# Designing a nanobody against a Lactococcus helix-turn-helix protein

The nanobody covers a largely hydrophobic helical surface, with polar edges and flanking loops, on a helix-turn-helix domain-containing protein from Lactococcus. All structures and binding outcomes here come from computation, not measurement.

Target sequence: MKKTKLQIMREKAGYDIGELADIVSPLIEKTVVKGLRFDQINALTIMYEFGHIKFNDDLLKVYAQALGCSVDELVEEE

Starting nanobody: EVQLVESGGGLVQPGGSLRLSCTASGMISRLIAMGWYRQAPGNQRELAATILNDGLTIYADSVKGRFTISRDKNTVYLQMNSLKPEDTAVYYCHLFVLTYSNRYLDYWGQGTQVTVSS

In silico complex, binder last:
Amino acid sequence: MKKTKLQIMREKAGYDIGELADIVSPLIEKTVVKGLRFDQINALTIMYEFGHIKFNDDLLKVYAQALGCSVDELVEEE
Amino acid sequence: EVQLVESGGGLVQPGGSLRLSCTASGMISRLIAMGWYRQAPGNQRELAATILNDGLTIYADSVKGRFTISRDKNTVYLQMNSLKPEDTAVYYCHLFVLTYSNRYLDYWGQGTQVTVSS
Repeated sequence: MKKTKLQIMREKAGYDIGELADIVSPLIEKTVVKGLRFDQINALTIMYEFGHIKFNDDLLKVYAQALGCSVDELVEEE
Repeated sequence: EVQLVESGGGLVQPGGSLRLSCTASGMISRLIAMGWYRQAPGNQRELAATILNDGLTIYADSVKGRFTISRDKNTVYLQMNSLKPEDTAVYYCHLFVLTYSNRYLDYWGQGTQVTVSS
């Protein structure tokens, strides 16, 4: 299966999915949605990585910040 | 081996309602999500609604407020209200799991047609 941009950039940053979810959790709380538990953020990160749900612009920014990359590096080619 | 059995599709007038159901049978590993994806003629398959194992629901913007997803064990339901012609599509049940060998797997139903037409 082809890796998503999220998977490529996560692996490049050296994080596993749980570590990425850990970094993303406080960023989501500040900018997008309050009240998500870690297990929910972990599951969402998996769903994004496998392309089962799409990022909106706010979430793209959060994941790019967590990974230390640009938003453009996470956008999938059509 | 996992099997998905879908039901509930059909033909309905605009403004009408349908309720889809999908039951997963077989050896189900760690469930991540169950949901419904739809494909209209000429389009790519897109999310309609999915529900995570812990009950968190995610909807496409186009169905928010009209569709309600729910799950009872290995059966997922999609209540579709206020149906529009734009909802016409084949609706596929989706099961996403983490296997005992630590692999992520998708299972897809064969699809059920929903047609909204006067």

Numbering is sequential along each chain rather than by an antibody scheme. Each mutant is made from the incumbent, the best binder so far.

1. The edits are L to M at position 56, F to D at position 96 and Y to R at position 104. Binder L56 touches target L36, Q40 and L44, while both aromatic rings meet target I46 and F50. Predicted affinity is far lower, and no reliable pose emerges. Placing charges against a hydrophobic patch is a likely cause, though the edits are not separated.

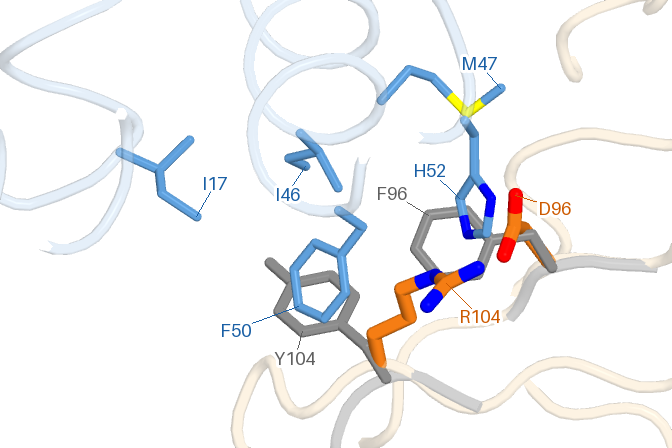
Y to R at position 104 and F to D at position 96 are overlaid on the earlier pose, with old side chains gray, new ones orange and target I17, I46, M47, F50 and H52 blue. In every panel, a dashed line is a polar contact in that particular model; the description keeps to bonds found in a majority of the models.

2. This mutant combines D to G at position 54, I to M at position 58 and F to L at position 96. Binder D54 forms a salt bridge with target R37, I58 touches target L44 and I53, and F96 lies against target I46, M47, F50 and H52. The modelled interaction gets much weaker. The binder cannot be placed with confidence, so contacts do not reveal which edit is responsible.

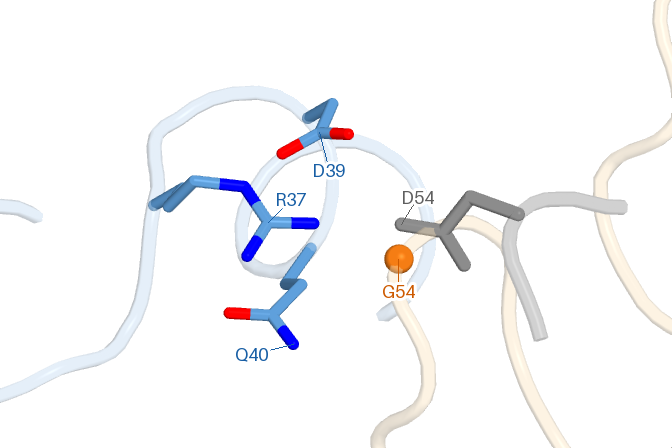
D to G at position 54 is shown with target R37, D39 and Q40.

3. The single edit is L to Y at position 56, where the CDR2 leucine touches target L36, Q40 and L44. Predicted affinity is about the same, and the starting design stays. Tyrosine keeps the first two contacts while binder L52 gains target A43, so losses and gains may balance.

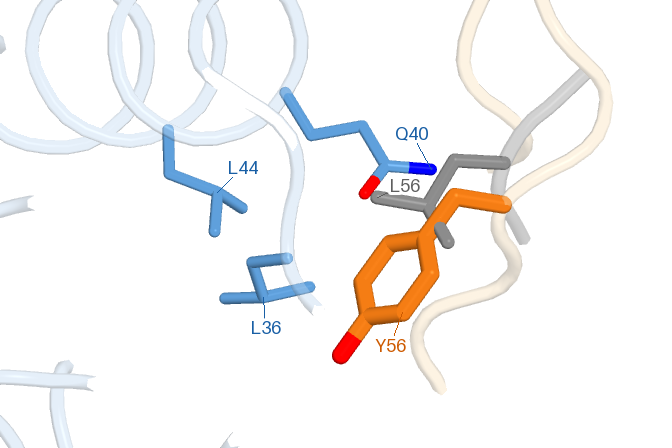
L to Y at position 56 is shown with target L36, Q40 and L44.

4. Next comes N to P at position 53, a CDR2 residue with no lasting target contact. Predicted affinity is higher, and the mutant becomes the incumbent. Proline touches target A43 and its backbone hydrogen-bonds to target Q40, which loses its bond to binder D54. Binder I32 also gains target A43 and I46. Proline restricts the backbone and may hold the loop in a shape that suits the helix.

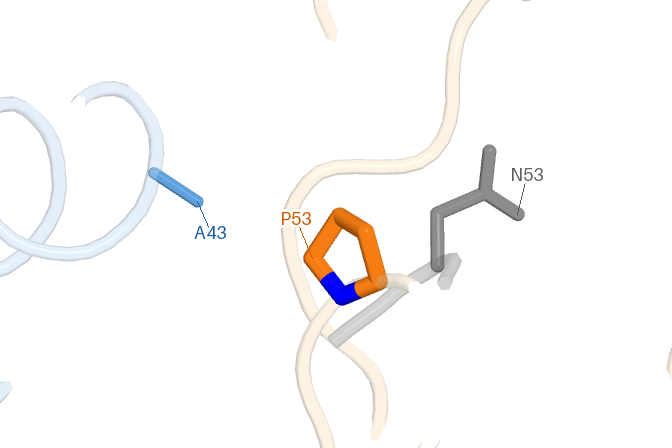
N to P at position 53 is shown with target A43.

5. The edits are D to G at position 54 and L to Y at position 56. The aspartate pairs with target R37 but lies near the like-charged target D39, and the leucine touches target L36, Q40 and L44. The modelled interaction gets stronger, and both edits are kept. Glycine only grazes the target, while tyrosine rests on target V33 and L36. Relief of repulsion and new loop packing may both help, but neither edit is tested alone alongside the proline.

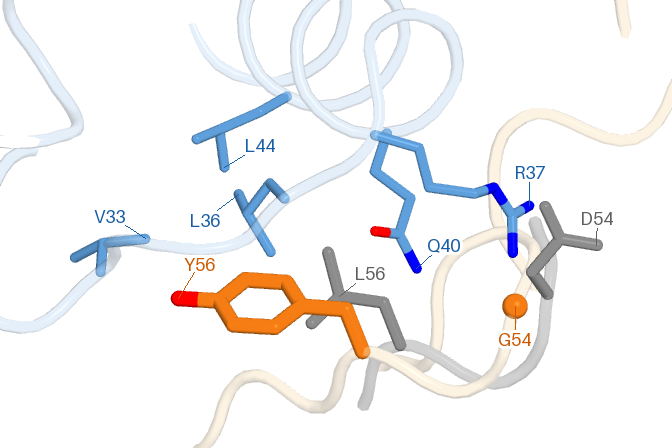
L to Y at position 56 and D to G at position 54 are shown with target V33, L36, R37, Q40 and L44.

6. This mutant pairs G to I at position 54 with D to M at position 106. The glycine brushes target R37 and Q40, and the CDR3 aspartate hydrogen-bonds to target H52. Predicted affinity is much lower, with no dependable pose. Crowding in CDR2, loss of the hydrogen bond, or both could account for it.

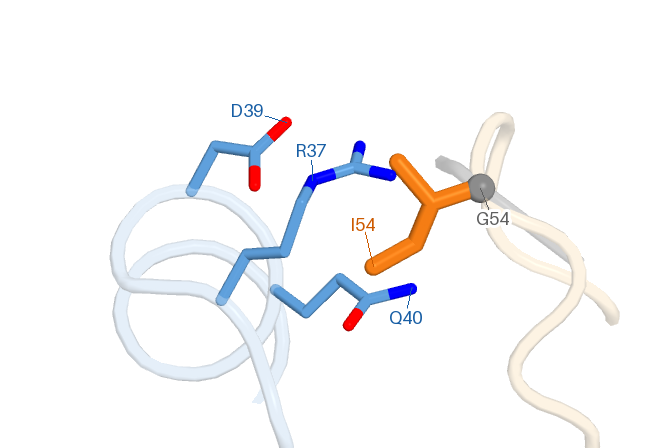
G to I at position 54 is overlaid on the earlier pose beside target R37, D39 and Q40.

7. The edits are I to L at position 32, A to H at position 33 and L to V at position 52. Together, the original residues cover target A43, L44, I46 and M47. The modelled interaction gets far weaker, and the binder's placement is uncertain. This close packing may tolerate little change in shape, although no single edit can be blamed.

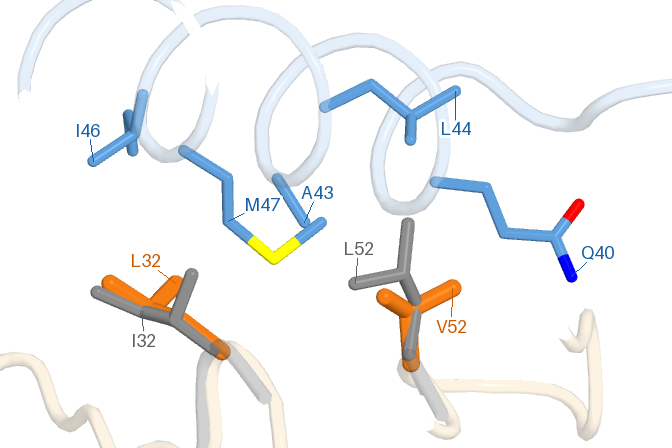
I to L at position 32 and L to V at position 52 are shown with target Q40, A43, L44, I46 and M47.

8. The lone edit is I to W at position 32, where CDR1 meets target A43, I46 and M47. Predicted affinity is far lower. There is no reliable pose to inspect, but tryptophan is plausibly too bulky for the space against the helix.

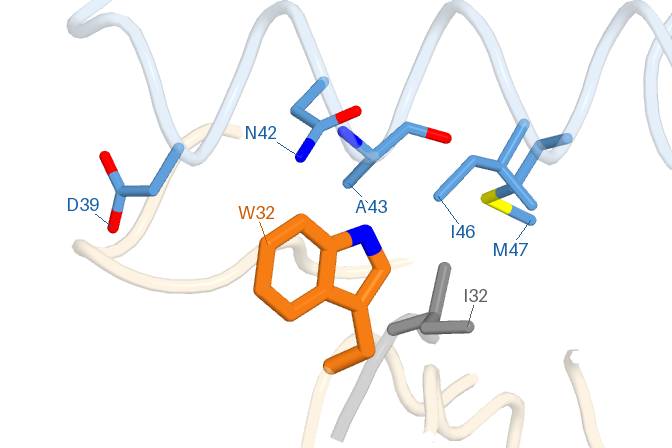
I to W at position 32 is shown with target D39, N42, A43, I46 and M47.

9. This mutant carries P to V at position 53 and D to H at position 106. The proline contacts target Q40 and A43, and the aspartate hydrogen-bonds to target H52. A much weaker modelled interaction results. Valine keeps the backbone bond to target Q40 but trades target A43 for D39. The new histidine touches target H52 without a hydrogen bond, and binder H94 loses its contact there. Either disturbance could be costly.

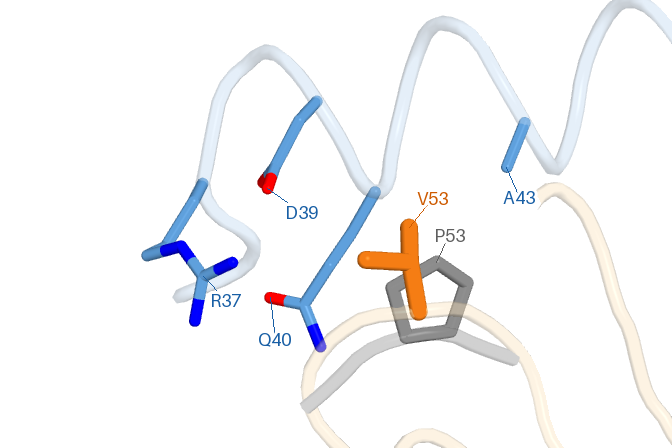
P to V at position 53 is shown with target R37, D39, Q40 and A43.

10. The edits are L to I at position 31, T to A at position 57 and L to Q at position 98, one in each CDR and none in steady contact with the target. Predicted affinity is higher, so all three pass into the incumbent. The new residues also make no steady contact, though binder T50 now meets target M47. The contacts do not directly explain the gain, which may reflect subtle loop adjustment.

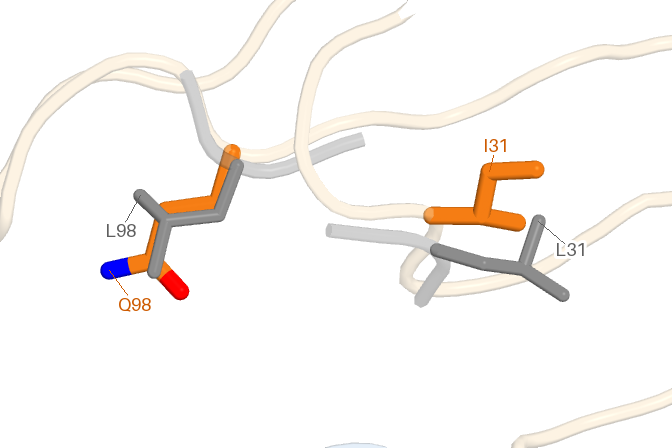
L to I at position 31 and L to Q at position 98 are shown, with no target residue near enough to draw.

11. The edit is Y to I at position 56, whose ring lies on target V33 and L36. The modelled interaction gets much weaker. Isoleucine touches target Q40 instead, and the framework residue Y37 of the binder shifts its contacts with target H52. A side chain branched so near the backbone probably cannot reach the target loop as leucine and tyrosine do.

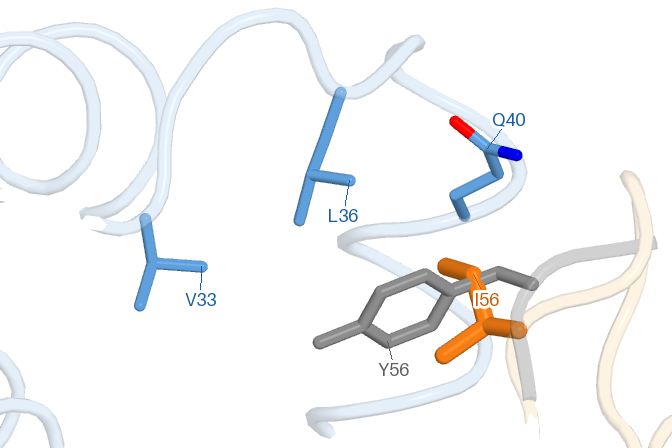
Y to I at position 56 is shown with target V33, L36 and Q40.

12. Here the edit is D to T at position 106, a hydrogen-bond partner of target H52. Predicted affinity is lower. Threonine hardly reaches the histidine, suggesting that its short, neutral side chain cannot stand in for the carboxylate.

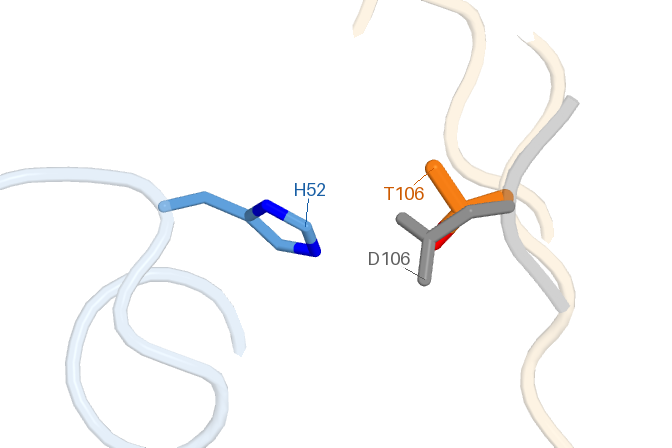
D to T at position 106 is shown with target H52.

13. The edits are G to F at position 55, I to L at position 58 and H to G at position 94. The original residues respectively graze target Q40, touch target I53 and lie against target H52. The modelled interaction gets weaker. Leucine keeps its contact, but the other two make no steady ones. Binder F96 loses target I46 and F50, and binder D106 loses its hydrogen bond, perhaps because the histidine at 94 supports these neighbours.

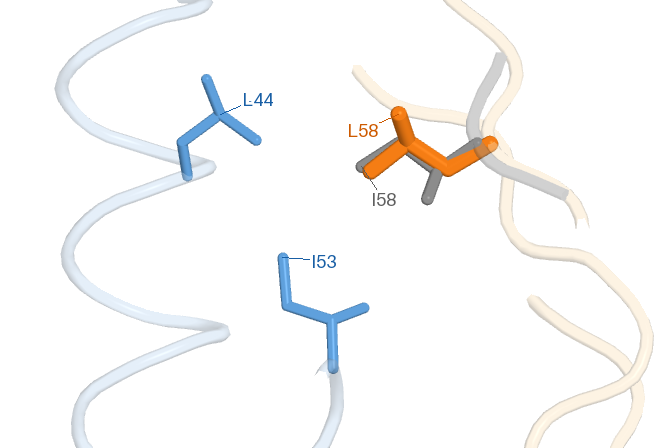
I to L at position 58 is shown with target L44 and I53.

14. This mutant joins P to V at position 53 with Y to D at position 104. The proline contacts target Q40 and A43, and the tyrosine covers target I17, I46 and F50. Predicted affinity is far lower. Valine again loses target A43, and aspartate makes no lasting contact. A charge probably suits this hydrophobic patch poorly, but the valine may share the blame.

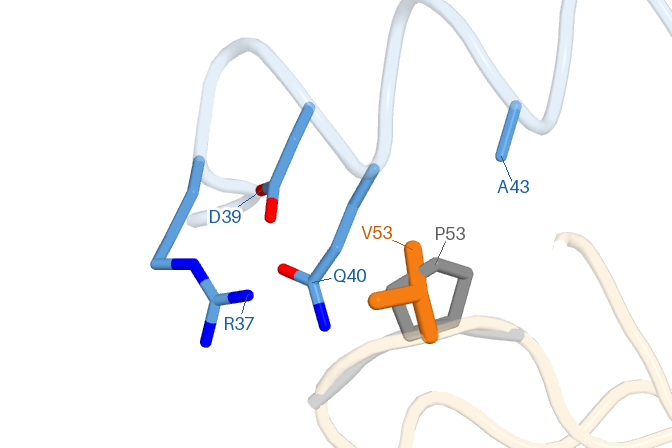
P to V at position 53 is shown beside target R37, D39, Q40 and A43.

15. The single edit is Y to F at position 104, against target I17, I46 and F50. Predicted affinity is essentially unchanged, and the incumbent keeps tyrosine. Phenylalanine makes the same contacts, so the ring appears to matter more than the hydroxyl.

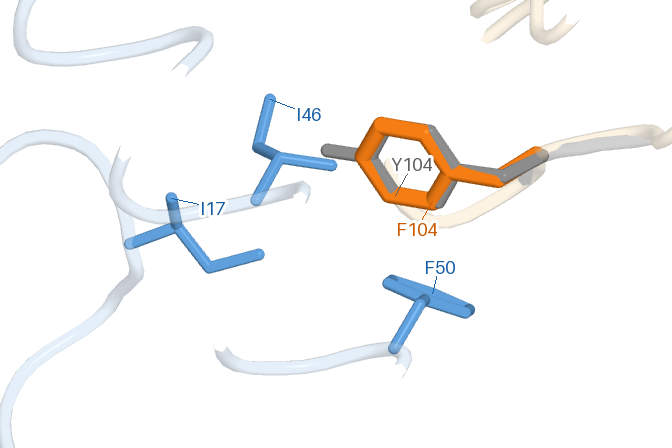
Y to F at position 104 is shown with target I17, I46 and F50.

16. The edit is Y to F at position 56, on target V33 and L36. The modelled interaction holds about steady, and tyrosine stays. Both contacts persist, suggesting that this hydroxyl is also dispensable.

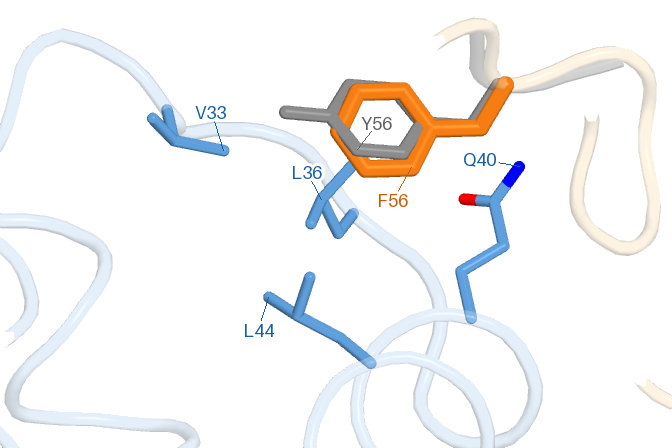
Y to F at position 56 is shown with target V33, L36, Q40 and L44.

17. The edits are Y to K at position 56, H to A at position 94 and Y to I at position 104. The original residues touch, in turn, target V33 and L36, target H52, and target I17, I46 and F50. Predicted affinity is much lower. The replacements lose target V33, H52 and I17 respectively. Binder F96 and D106 lose the same contacts as in mutant 13, which fits a supporting role for binder H94 without isolating it.

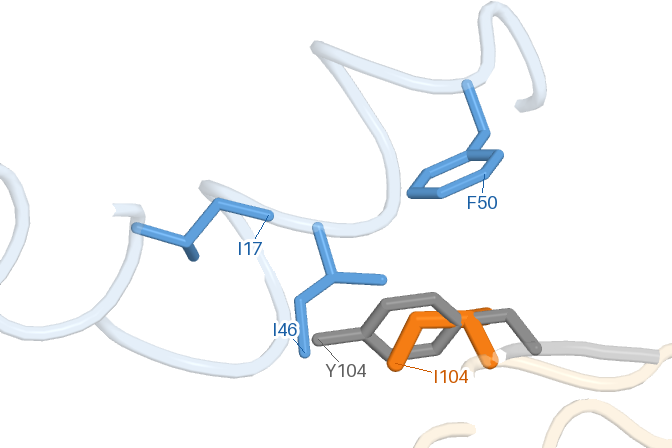
Y to I at position 104 is shown with target I17, I46 and F50.

18. The edit is D to A at position 106, where aspartate hydrogen-bonds to target H52. The modelled interaction gets weaker. Alanine, like threonine, only brushes the histidine, again pointing to the value of that bond.

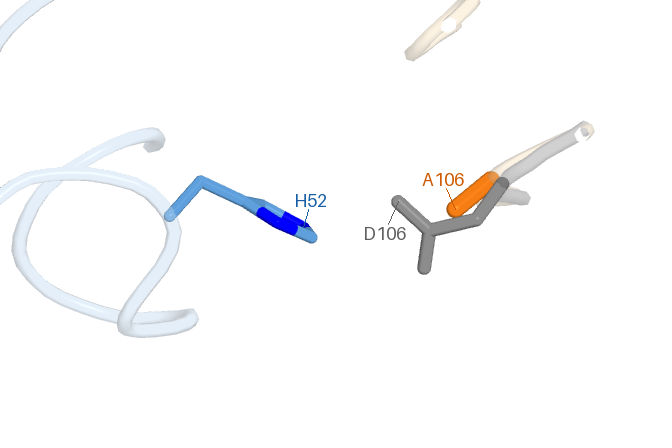
D to A at position 106 is shown with target H52.

The best design overall is mutant 10, with far higher predicted affinity than the start. It carries the new residues I31, P53, G54, Y56, A57 and Q98.

Final nanobody: EVQLVESGGGLVQPGGSLRLSCTASGMISRIIAMGWYRQAPGNQRELAATILPGGYAIYADSVKGRFTISRDKNTVYLQMNSLKPEDTAVYYCHLFVQTYSNRYLDYWGQGTQVTVSS

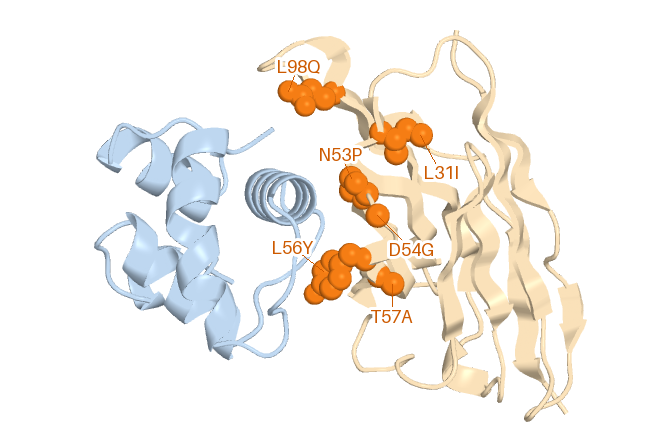
The whole final complex shows the target in pale blue and the binder in pale orange, with side chains that differ from the start as orange spheres.

The predictions favor close hydrophobic packing on target A43, L44, I46 and M47, supplied by binder I32, A33, L52 and P53, with the proline's backbone also bonding to target Q40. They favor aromatic rings on either side: tyrosine or phenylalanine at position 56 for target V33 and L36, and at position 104 for target I17, I46 and F50. Binder F96 bridges the helix and target H52, although it is never edited alone. That histidine is best served by aspartate at position 106, with binder H94 and Y37 alongside.

The predictions argue against tryptophan at position 32, isoleucine at 56 and short neutral residues at 106. Less certainly, because the edits come in groups, they also discourage charges at 96 and 104 and the replacement of binder P53, G54 or H94.